# Building an antibody Fv against a resolvase HTH domain-containing protein

Our target is a resolvase HTH domain-containing protein from Alphaproteobacteria, possibly one domain of a longer chain: MTQYDPAPAIALIASIQTQLDRLKALVQTSQATPDPKDARNKLPDGKLTPRGVEVCYRLFDAGKTRYAVSEAMGISYGAATYRYGAWEKEGGPDREKQPLA

We start from this antibody Fv, heavy chain (HC) and light chain (LC), each numbered sequentially along its own chain: VH: DVQLQESGPSLVKPSQTLSLTCSVTGDSITGDEWSWIRKFPGNRLEYMGYVANRGITYYNPSLKSRISITRDTSKNQYYLDLNSVTTEDTATYYCANTRKFYWGQGTLVTVSA VL: DIVLTQSPATLSVTPGNSVSLSCRASQSIDSNLHWYQQKSHESPRLLIKAASTLASGIPSRFSGSGSGTDFTLSINSVETEDFGMYFCQQSNSMPLTFGGGTKLEIK

Predicted structure:
Amino acid sequence: MTQYDPAPAIALIASIQTQLDRLKALVQTSQATPDPKDARNKLPDGKLTPRGVEVCYRLFDAGKTRYAVSEAMGISYGAATYRYGAWEKEGGPDREKQPLA
Amino acid sequence: DVQLQESGPSLVKPSQTLSLTCSVTGDSITGDEWSWIRKFPGNRLEYMGYVANRGITYYNPSLKSRISITRDTSKNQYYLDLNSVTTEDTATYYCANTRKFYWGQGTLVTVSA
Amino acid sequence: DIVLTQSPATLSVTPGNSVSLSCRASQSIDSNLHWYQQKSHESPRLLIKAASTLASGIPSRFSGSGSGTDFTLSINSVETEDFGMYFCQQSNSMPLTFGGGTKLEIK
């Protein structure tokens, strides 16, 4: 019969919680908003590709203003406003996110 | 070229509604976001909210239950109503367009018994 | 809410010298930061938009730099008309927020 001392186990639990917090932060960083200036986001005429639309929506998911999104994506304020309305209509941050391909 | 001008009472009693008008000339309020911002004694600035196209509004959560921002496009004016004011609402109130960086001159509103 | 912390609170300078004012955001705001000057009894005047773009009609002795969380407004060779309050403001997320200000005063 093994003598059980809970102190080492409690210390290990705390260490694991710390490492989980660190891992969570790393995952959130790697899920950071994709580059809004990526050439794949826009067609030659400046219209957003399906990839660019999803990038735009992810900026709104992060709480960016329409003004900040227009600046980041290089689109007009009117285009950002249209995209904001579509993003809300699709469920906003709770929408089904599309892959970036 | 574009001018924003605040108007309304300079003195409001506690528990009453503070009501201000922003008159805009040189631009139409039918588009864009048209905001209210206030500056407290001691130079602290607070963004209050906006009204935009189709009357869509945003309100700072700190003021949500007390604030209403409306507009009248036929007069090219938009309005602030702040309910149930206290002396802590004493501030200089600005109308502004923060996308185009237009600011009114500001109007001091004192809340006092 | 995104907190903008300005430092120093007060900066005393002799005209002709150069100064830098700091604004730090509690989280990344990319380049969505703007600098204003406000003199007594006047409305805010835009100096720098989008971290580094000089606003129309603003003297070239004003410049802005930074991105992410750390931003600097620089005034090269301060002139007597430059004294007053300076605010940073972020447009990254609602609600829009302002720094507490830096008072620039004559030494």

Every structure and every binding effect in this talk is a computer prediction, and none has been measured.

## 1. HC D32K

Our first candidate changes one residue in CDR-H1, HC Asp32 to lysine. The edit is predicted to be deleterious. In the template, Asp32 only grazes target Tyr77, while its neighbor HC Glu33 holds a salt bridge with target Arg66. The new lysine has no reliably modelled position, so there is no contact to read directly. A likely reason is charge: the edit replaces an acid with a base close to a target arginine. The template stays as it is.

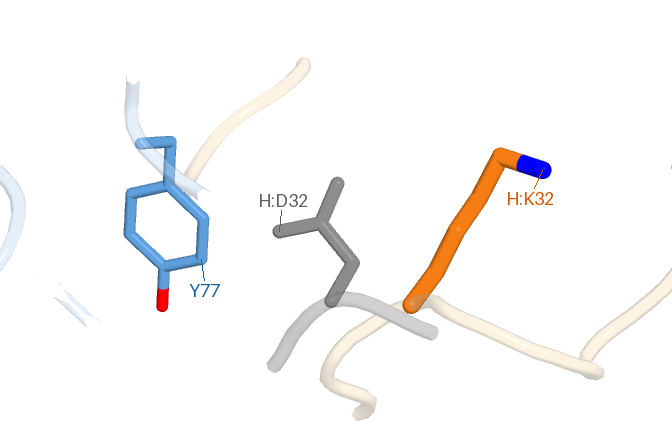
Close-up of HC D32K, with the old side chain in gray, the new one in orange and target Tyr77 in blue. These views use one predicted model apiece and draw its polar contacts as dashes; the text goes by what most predictions agree on, which may be fewer bonds.

## 2. LC S91M

Now to CDR-L3, where LC Ser91 becomes methionine. Predicted affinity increases. Residue 91 bonds through its backbone to target Thr65, and that hydrogen bond survives the edit. What is new is the side chain, which now lies against target Tyr67, where serine made no side-chain contact. HC Arg99 gives up its own packing on Tyr67 in the same model. The gain probably comes from a larger, nonpolar side chain covering part of an aromatic ring. S91M is carried forward into the template.

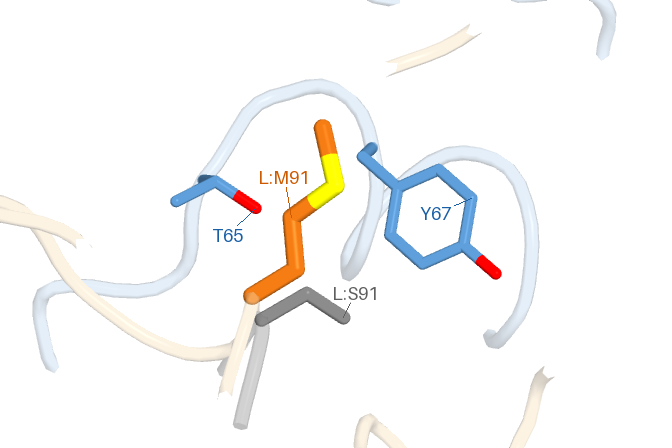
Close-up of LC S91M with target Thr65 and Tyr67.

## 3. HC R54Y

This candidate replaces HC Arg54, in CDR-H2, with tyrosine. Computed binding stays about where it was. The arginine has no steady contact with the target in the template, and the tyrosine finds none either. With nothing held before and nothing held after, a flat result is what one would expect. The template keeps Arg54.

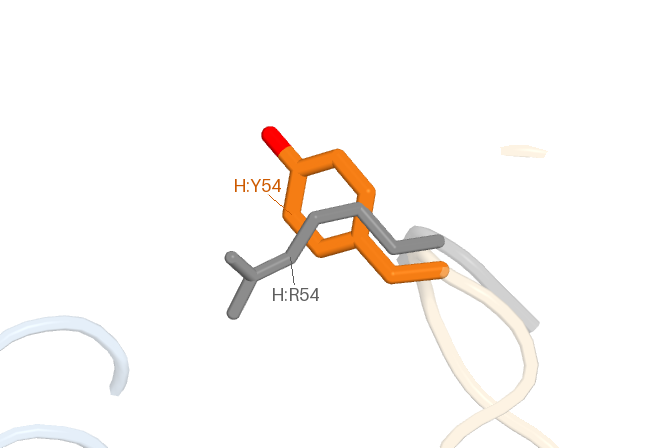
Close-up of HC R54Y, where no target residue is close enough to be drawn.

## 4. HC R54Y/R99Y and LC N92Y

Here three tyrosines go in together: at HC 54 in CDR-H2, at HC 99 in CDR-H3 and at LC 92 in CDR-L3. The combination is expected to enhance affinity.

HC Tyr54 now packs on target Glu88 and Lys89. HC Arg99 touched only target Tyr77; Tyr99 packs on Thr65, Arg66, Tyr67 and Tyr77, with its side chain hydrogen-bonded to the backbone of Arg66 and its own backbone bonded to Tyr67. LC Asn92 had a hydrogen bond to Lys64 and packed on it. Tyr92 drops that bond but packs on both Lys64 and Ala68, and keeps the backbone pairing with Thr65.

The neighbors shift too. HC Asp32 takes over the salt bridge with Arg66, while HC Glu33 leaves Arg66 and Tyr77 for target Tyr84. Tyrosine's broad ring plausibly suits this mixed surface, but the credit cannot be divided among the three edits. All three join the template.

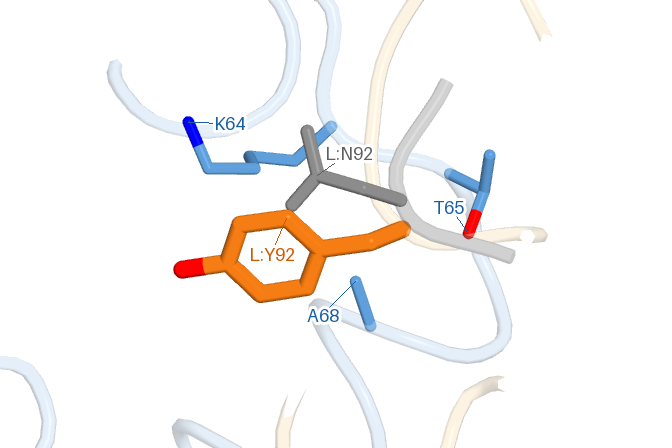
Close-up of LC N92Y with target Lys64, Thr65 and Ala68.

## 5. HC Y99L

One of those tyrosines is now tested alone, with HC Tyr99 changed to leucine. The edit is predicted to be strongly deleterious. Leucine packs only on target Arg66. Gone are the contacts with Thr65, Tyr67 and Tyr77, and both hydrogen bonds. Two gains appear elsewhere, a salt bridge from HC Glu33 to Arg66 and a hydrogen bond from HC Tyr50 to Tyr84, but they evidently do not make up the difference. Leucine is nonpolar enough to pack, yet it lacks tyrosine's ring and hydroxyl, which probably matter here. Tyr99 stays.

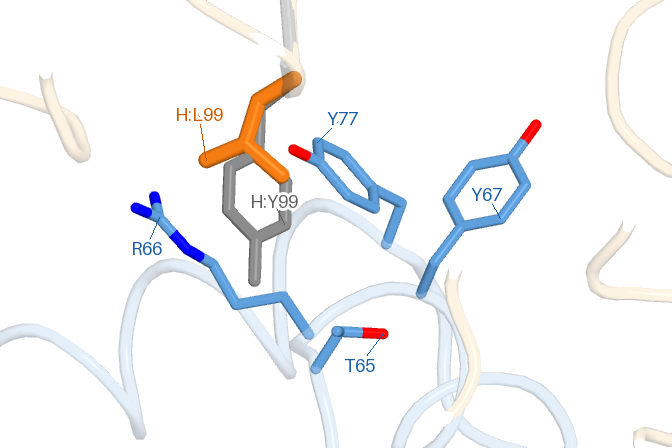
Close-up of HC Y99L with target Thr65, Arg66, Tyr67 and Tyr77.

## 6. LC Y92P

At the tip of CDR-L3, LC Tyr92 becomes proline. Predicted binding is greatly reduced. Tyr92 lies over target Lys64 and Ala68 and pairs backbone to backbone with Thr65. The proline cannot be placed with confidence, so its contacts remain unknown. Still, proline has no aromatic ring and no backbone N-H, so it is poorly equipped to replace what tyrosine does. The template keeps Tyr92.

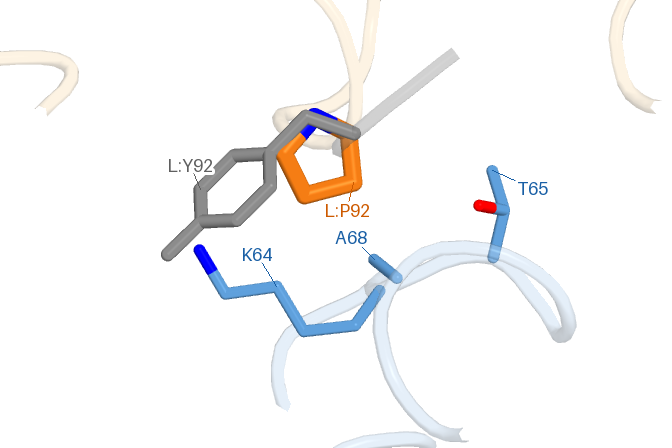
Close-up of LC Y92P with target Lys64, Thr65 and Ala68.

## 7. HC N53Y/F101L and LC S93N

Three loops change at once: HC Asn53 to tyrosine in CDR-H2, HC Phe101 to leucine in CDR-H3, and LC Ser93 to asparagine in CDR-L3. The set is predicted to be neutral.

Residue 53 bonds to target Glu88 through its backbone, and does so with either side chain. Phe101 barely reaches target Tyr67, and leucine does not reach it steadily. Asn93 looks busier than serine: it packs on Gly63 as well as Lys64 and adds hydrogen bonds to Lys64. HC Tyr50, Tyr54 and Gly55 also gain hydrogen bonds, while LC Met91 loses its packing on Thr65. Those extra contacts bring no predicted benefit, and the model does not show why. None of the three edits is kept.

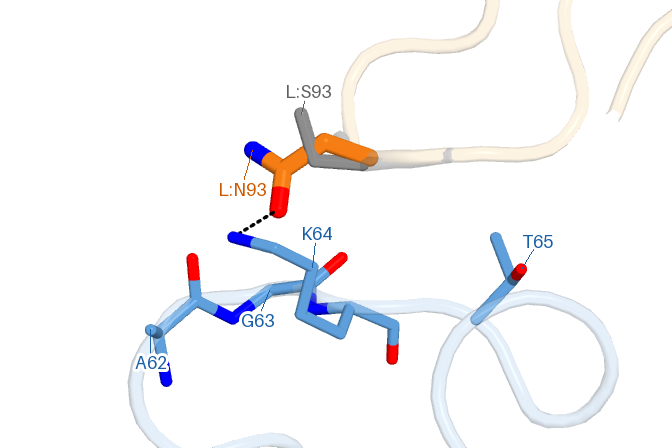
Close-up of LC S93N with target Ala62, Gly63, Lys64 and Thr65.

## 8. HC D32N and LC S31T/Y92A

This candidate joins HC Asp32 to asparagine in CDR-H1 with two light-chain edits, Ser31 to threonine in CDR-L1 and Tyr92 to alanine in CDR-L3. Computed binding goes down sharply.

Asn32 still hydrogen-bonds to target Arg66, but the salt bridge is gone. Thr31 keeps its side-chain bond to target Glu71 and loses the backbone one. Ala92 retains the backbone pairing with Thr65 but no longer packs on Lys64 or Ala68. The combination removes both a charge pair and an aromatic surface, a plausible reason for the drop, though the share of each edit is unknown. The template is unchanged.

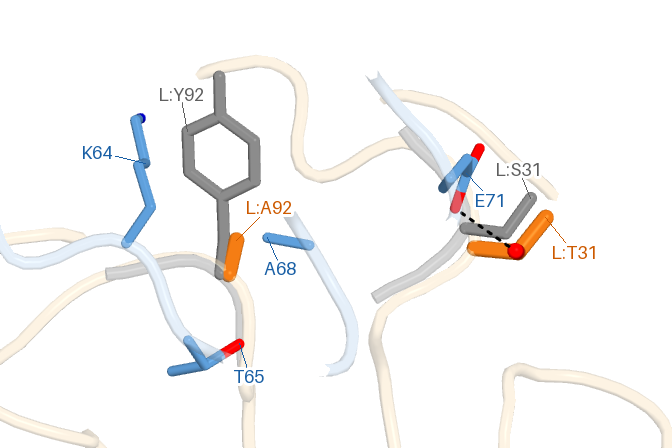
Close-up of LC Y92A and S31T with target Lys64, Thr65, Ala68 and Glu71.

## 9. HC Y54D

Back in CDR-H2, HC Tyr54 is changed to aspartate by itself. It is expected to reduce affinity by a large margin. Tyrosine packs on target Glu88 and Lys89; aspartate scarcely meets either. HC Asn53 picks up a hydrogen bond to Glu88, which does not rescue the candidate. Aspartate is small, and it brings a negative charge toward a glutamate, so both size and charge may count against it. Tyr54 remains in the template.

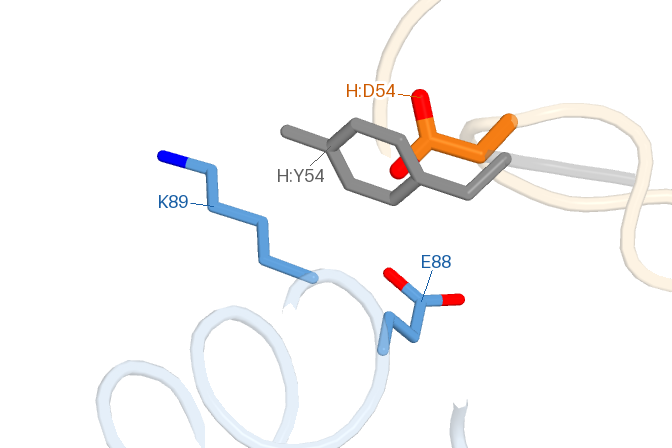
Close-up of HC Y54D with target Glu88 and Lys89.

## 10. HC A52Y/Y54R and LC Y92E

Next come two CDR-H2 edits, HC Ala52 to tyrosine and HC Tyr54 to arginine, together with LC Tyr92 to glutamate. Predicted affinity decreases.

Tyr52 gains real contact, packing on target Arg66, Thr81 and Tyr84 where alanine did little. Arg54, however, holds nothing steadily. Glu92 makes a salt bridge with Lys64 and keeps the Thr65 backbone pairing, but gives up Ala68. Elsewhere, LC Ser31 loses its hydrogen bonds to Glu71 and HC Tyr99 its packing on Thr65. The new charge pair does not seem to repay the loss of two tyrosines, although the edits cannot be judged separately. All three are dropped.

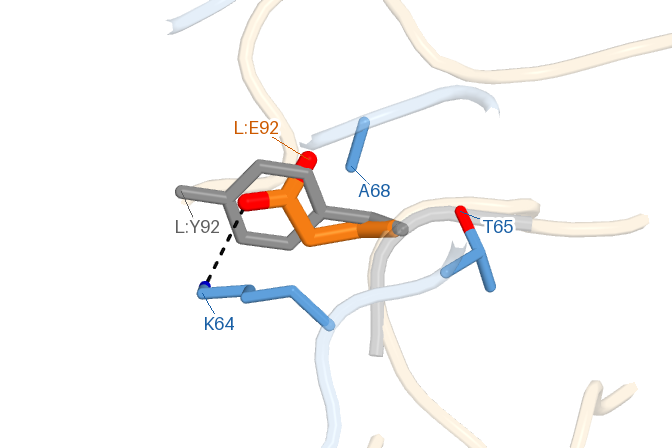
Close-up of LC Y92E with target Lys64, Thr65 and Ala68.

## 11. HC N53G/I56F and LC Y92H

Another mixed candidate: HC Asn53 to glycine and HC Ile56 to phenylalanine, both in CDR-H2, with LC Tyr92 to histidine. The result is predicted to be deleterious.

Gly53 keeps the backbone bond to target Glu88. Phe56 reaches further than isoleucine, packing on Trp87 and Pro93 as well as Glu88. His92 holds on to Thr65 and Ala68 but loses Lys64. LC Met91 also stops packing on Thr65. The smaller ring at LC 92 may be part of the problem, but that stays a guess while three edits move together. The template keeps its original residues here.

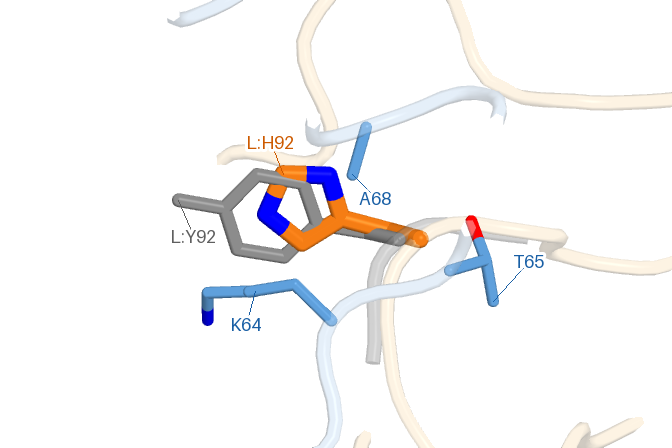
Close-up of LC Y92H with target Lys64, Thr65 and Ala68.

## 12. LC S31K

In CDR-L1, LC Ser31 becomes lysine. Predicted binding is essentially unchanged. Serine has two hydrogen bonds to target Glu71, one through its backbone and one through its side chain. Lysine could in principle pair with that glutamate, yet it settles into no steady contact. LC Asn32 also stops packing on Ala68, while HC Tyr50 gains a hydrogen bond to Tyr84. The serine bonds therefore seem to contribute little overall. Ser31 stays.

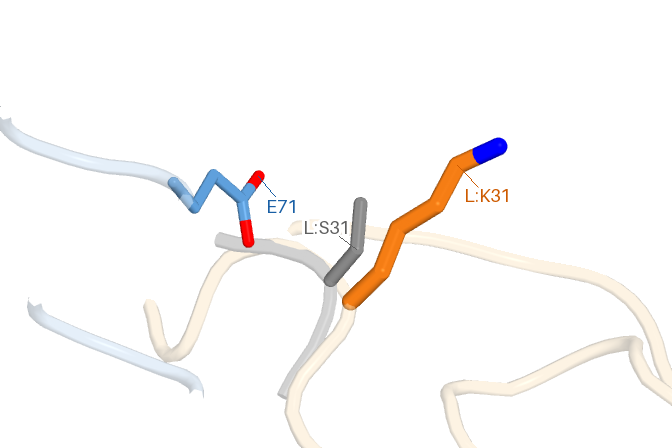
Close-up of LC S31K with target Glu71.

## 13. LC M91F

What does an aromatic side chain do at LC 91? Here Met91 becomes phenylalanine, and computed binding falls steeply. Phe91 keeps the backbone bond to target Thr65 and still packs on Tyr67, but loses its packing on Thr65. Further off, HC Tyr99 loses its bond to the Arg66 backbone and LC Ser31 both of its bonds to Glu71. Methionine is the more flexible side chain and may simply fit this spot better than a rigid ring. Met91 is retained.

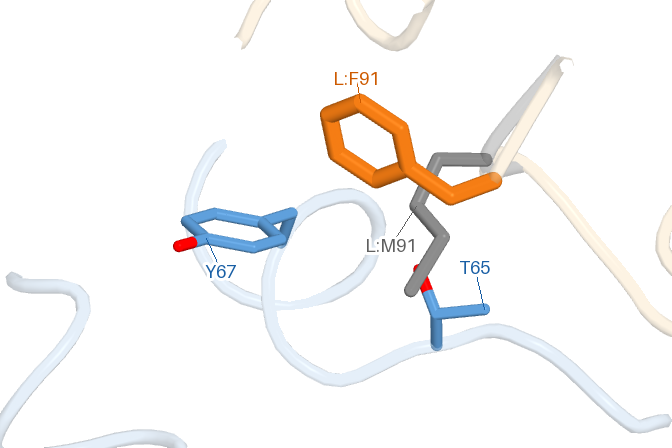
Close-up of LC M91F with target Thr65 and Tyr67.

## 14. HC I56R

In CDR-H2, HC Ile56 is exchanged for arginine. The edit is predicted to be beneficial. Isoleucine packs on target Glu88 and does no more. Arginine packs on both Trp87 and Glu88, forms a salt bridge with Glu88 and hydrogen-bonds to Tyr84. The natural inference is that a long, positively charged side chain suits a spot beside a glutamate. I56R enters the template.

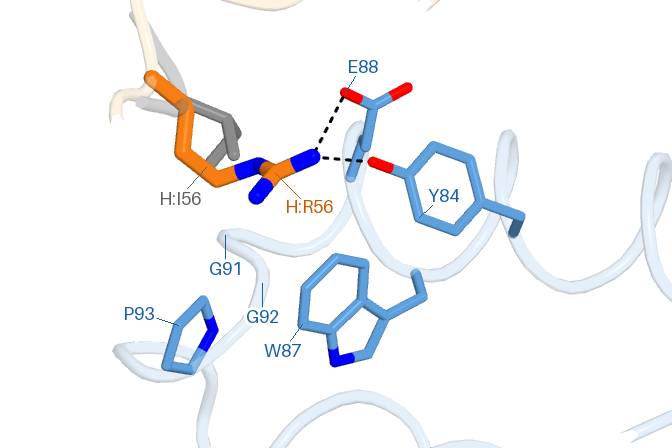
Close-up of HC I56R with target Tyr84, Trp87, Glu88, Gly91, Gly92 and Pro93.

## 15. LC M94L

Near the end of CDR-L3, LC Met94 becomes leucine. It is predicted to be neutral. The residue's main link is a backbone-to-backbone hydrogen bond with target Gly63, which both versions make. Leucine adds some packing on Gly63. Since the two side chains are similar in size and both nonpolar, little difference is expected. The template keeps Met94.

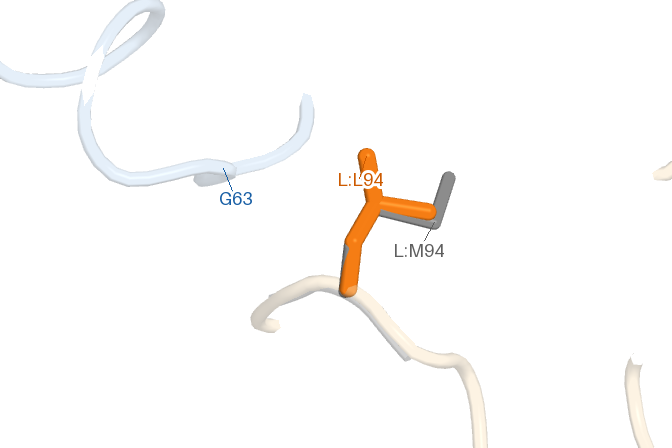
Close-up of LC M94L with target Gly63.

## 16. HC A52S

HC Ala52, in CDR-H2, is changed to serine. Predicted affinity holds level. Alanine barely meets target Tyr84 and Glu88, whereas serine hydrogen-bonds to Glu88. HC Tyr50, HC Asn53 and LC Asn32 each gain a hydrogen bond as well. On paper that is a richer interface, and the contacts do not explain why it brings no predicted gain. Ala52 stays.

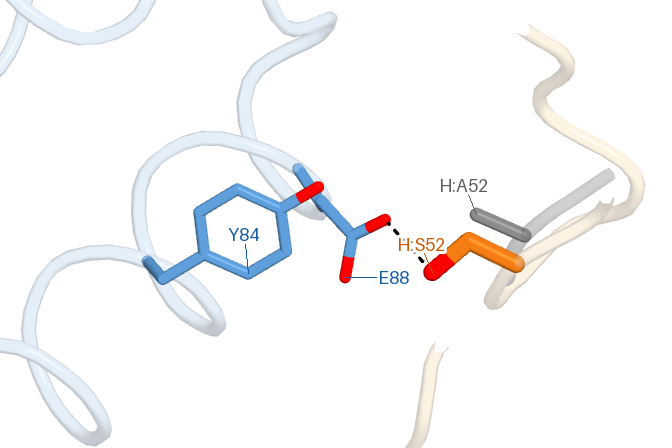
Close-up of HC A52S with target Tyr84 and Glu88.

## 17. HC F101L and LC D30E/N32S

This candidate combines HC Phe101 to leucine with two CDR-L1 edits, LC Asp30 to glutamate and LC Asn32 to serine. Taken together, they leave predicted binding about the same.

Leu101 loses a contact that was marginal anyway. Glu30, like Asp30, packs on target Glu71 despite the matching charge. Ser32 gives up the hydrogen bond to the Ala68 backbone and the packing on Ala68. HC Tyr99 loses its backbone bond to Tyr67, while LC His34 begins packing on Tyr67 and LC Tyr92 adds a backbone bond to Thr65. Losses and gains may offset each other. No edit is carried forward.

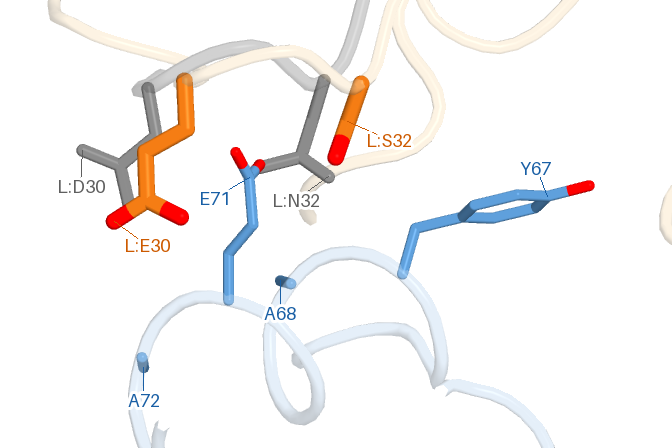
Close-up of LC D30E and N32S with target Tyr67, Ala68, Glu71 and Ala72.

## 18. LC M91S

In CDR-L3 again, LC Met91 goes back to serine, the residue it started as. Predicted binding is much reduced. The backbone bond to target Thr65 persists, but all side-chain packing on Thr65 and Tyr67 disappears. That points to the nonpolar side chain, rather than the backbone bond, as what sets methionine apart here. Met91 stays.

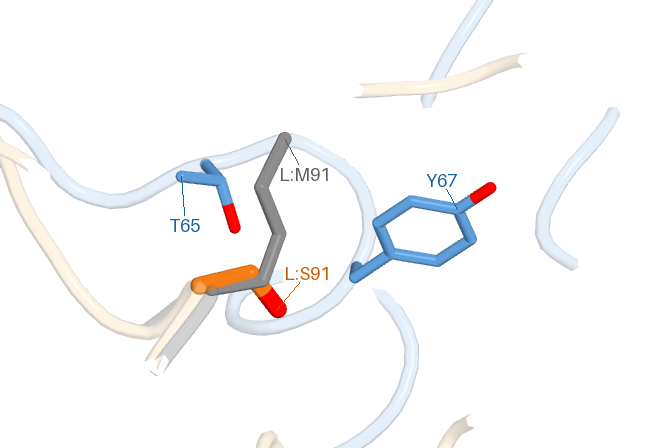
Close-up of LC M91S with target Thr65 and Tyr67.

## The final design

The template that took in I56R is the overall best, predicted to bind far better than the starting design. It carries HC R54Y/I56R/R99Y and LC S91M/N92Y: VH: DVQLQESGPSLVKPSQTLSLTCSVTGDSITGDEWSWIRKFPGNRLEYMGYVANYGRTYYNPSLKSRISITRDTSKNQYYLDLNSVTTEDTATYYCANTYKFYWGQGTLVTVSA VL: DIVLTQSPATLSVTPGNSVSLSCRASQSIDSNLHWYQQKSHESPRLLIKAASTLASGIPSRFSGSGSGTDFTLSINSVETEDFGMYFCQQMYSMPLTFGGGTKLEIK

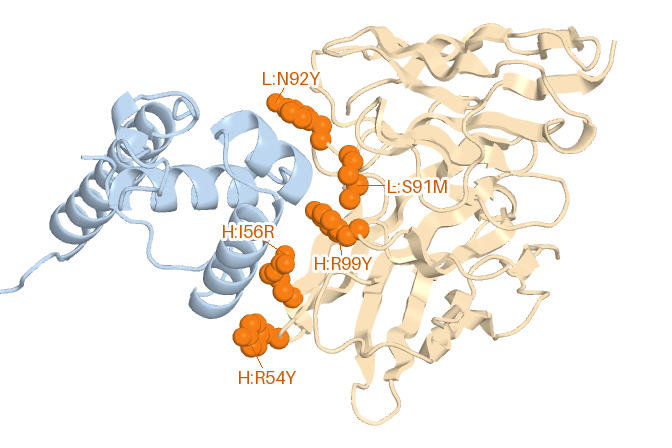
The whole final complex, target in pale blue and binder in pale orange, with the side chains that differ from the start as orange spheres.

## What this target wants from a binder

The predictions favor a few well-filled positions over a long list of contacts. HC 99 wants tyrosine, set against target Thr65, Arg66 and Tyr67; leucine is a poor substitute. LC 91 wants methionine over Thr65 and Tyr67, since both serine and phenylalanine fall far short.

HC 54 favors tyrosine against Glu88 and Lys89. Its value depends on context: it changes nothing in the early template, yet losing it to aspartate later is costly. Beside it, HC 56 favors arginine, which can pair with Glu88.

LC 92 appears to want tyrosine over Lys64 and Ala68. Only proline is tested there alone; alanine, glutamate and histidine also do worse, but always with other edits. Near Arg66, an acid at HC 32 looks preferable, and lysine is best avoided.

LC 31, LC 94 and HC 52 tolerate the single changes to lysine, leucine and serine, so they offer room for other aims. Above all, an added hydrogen bond is no promise of a predicted gain.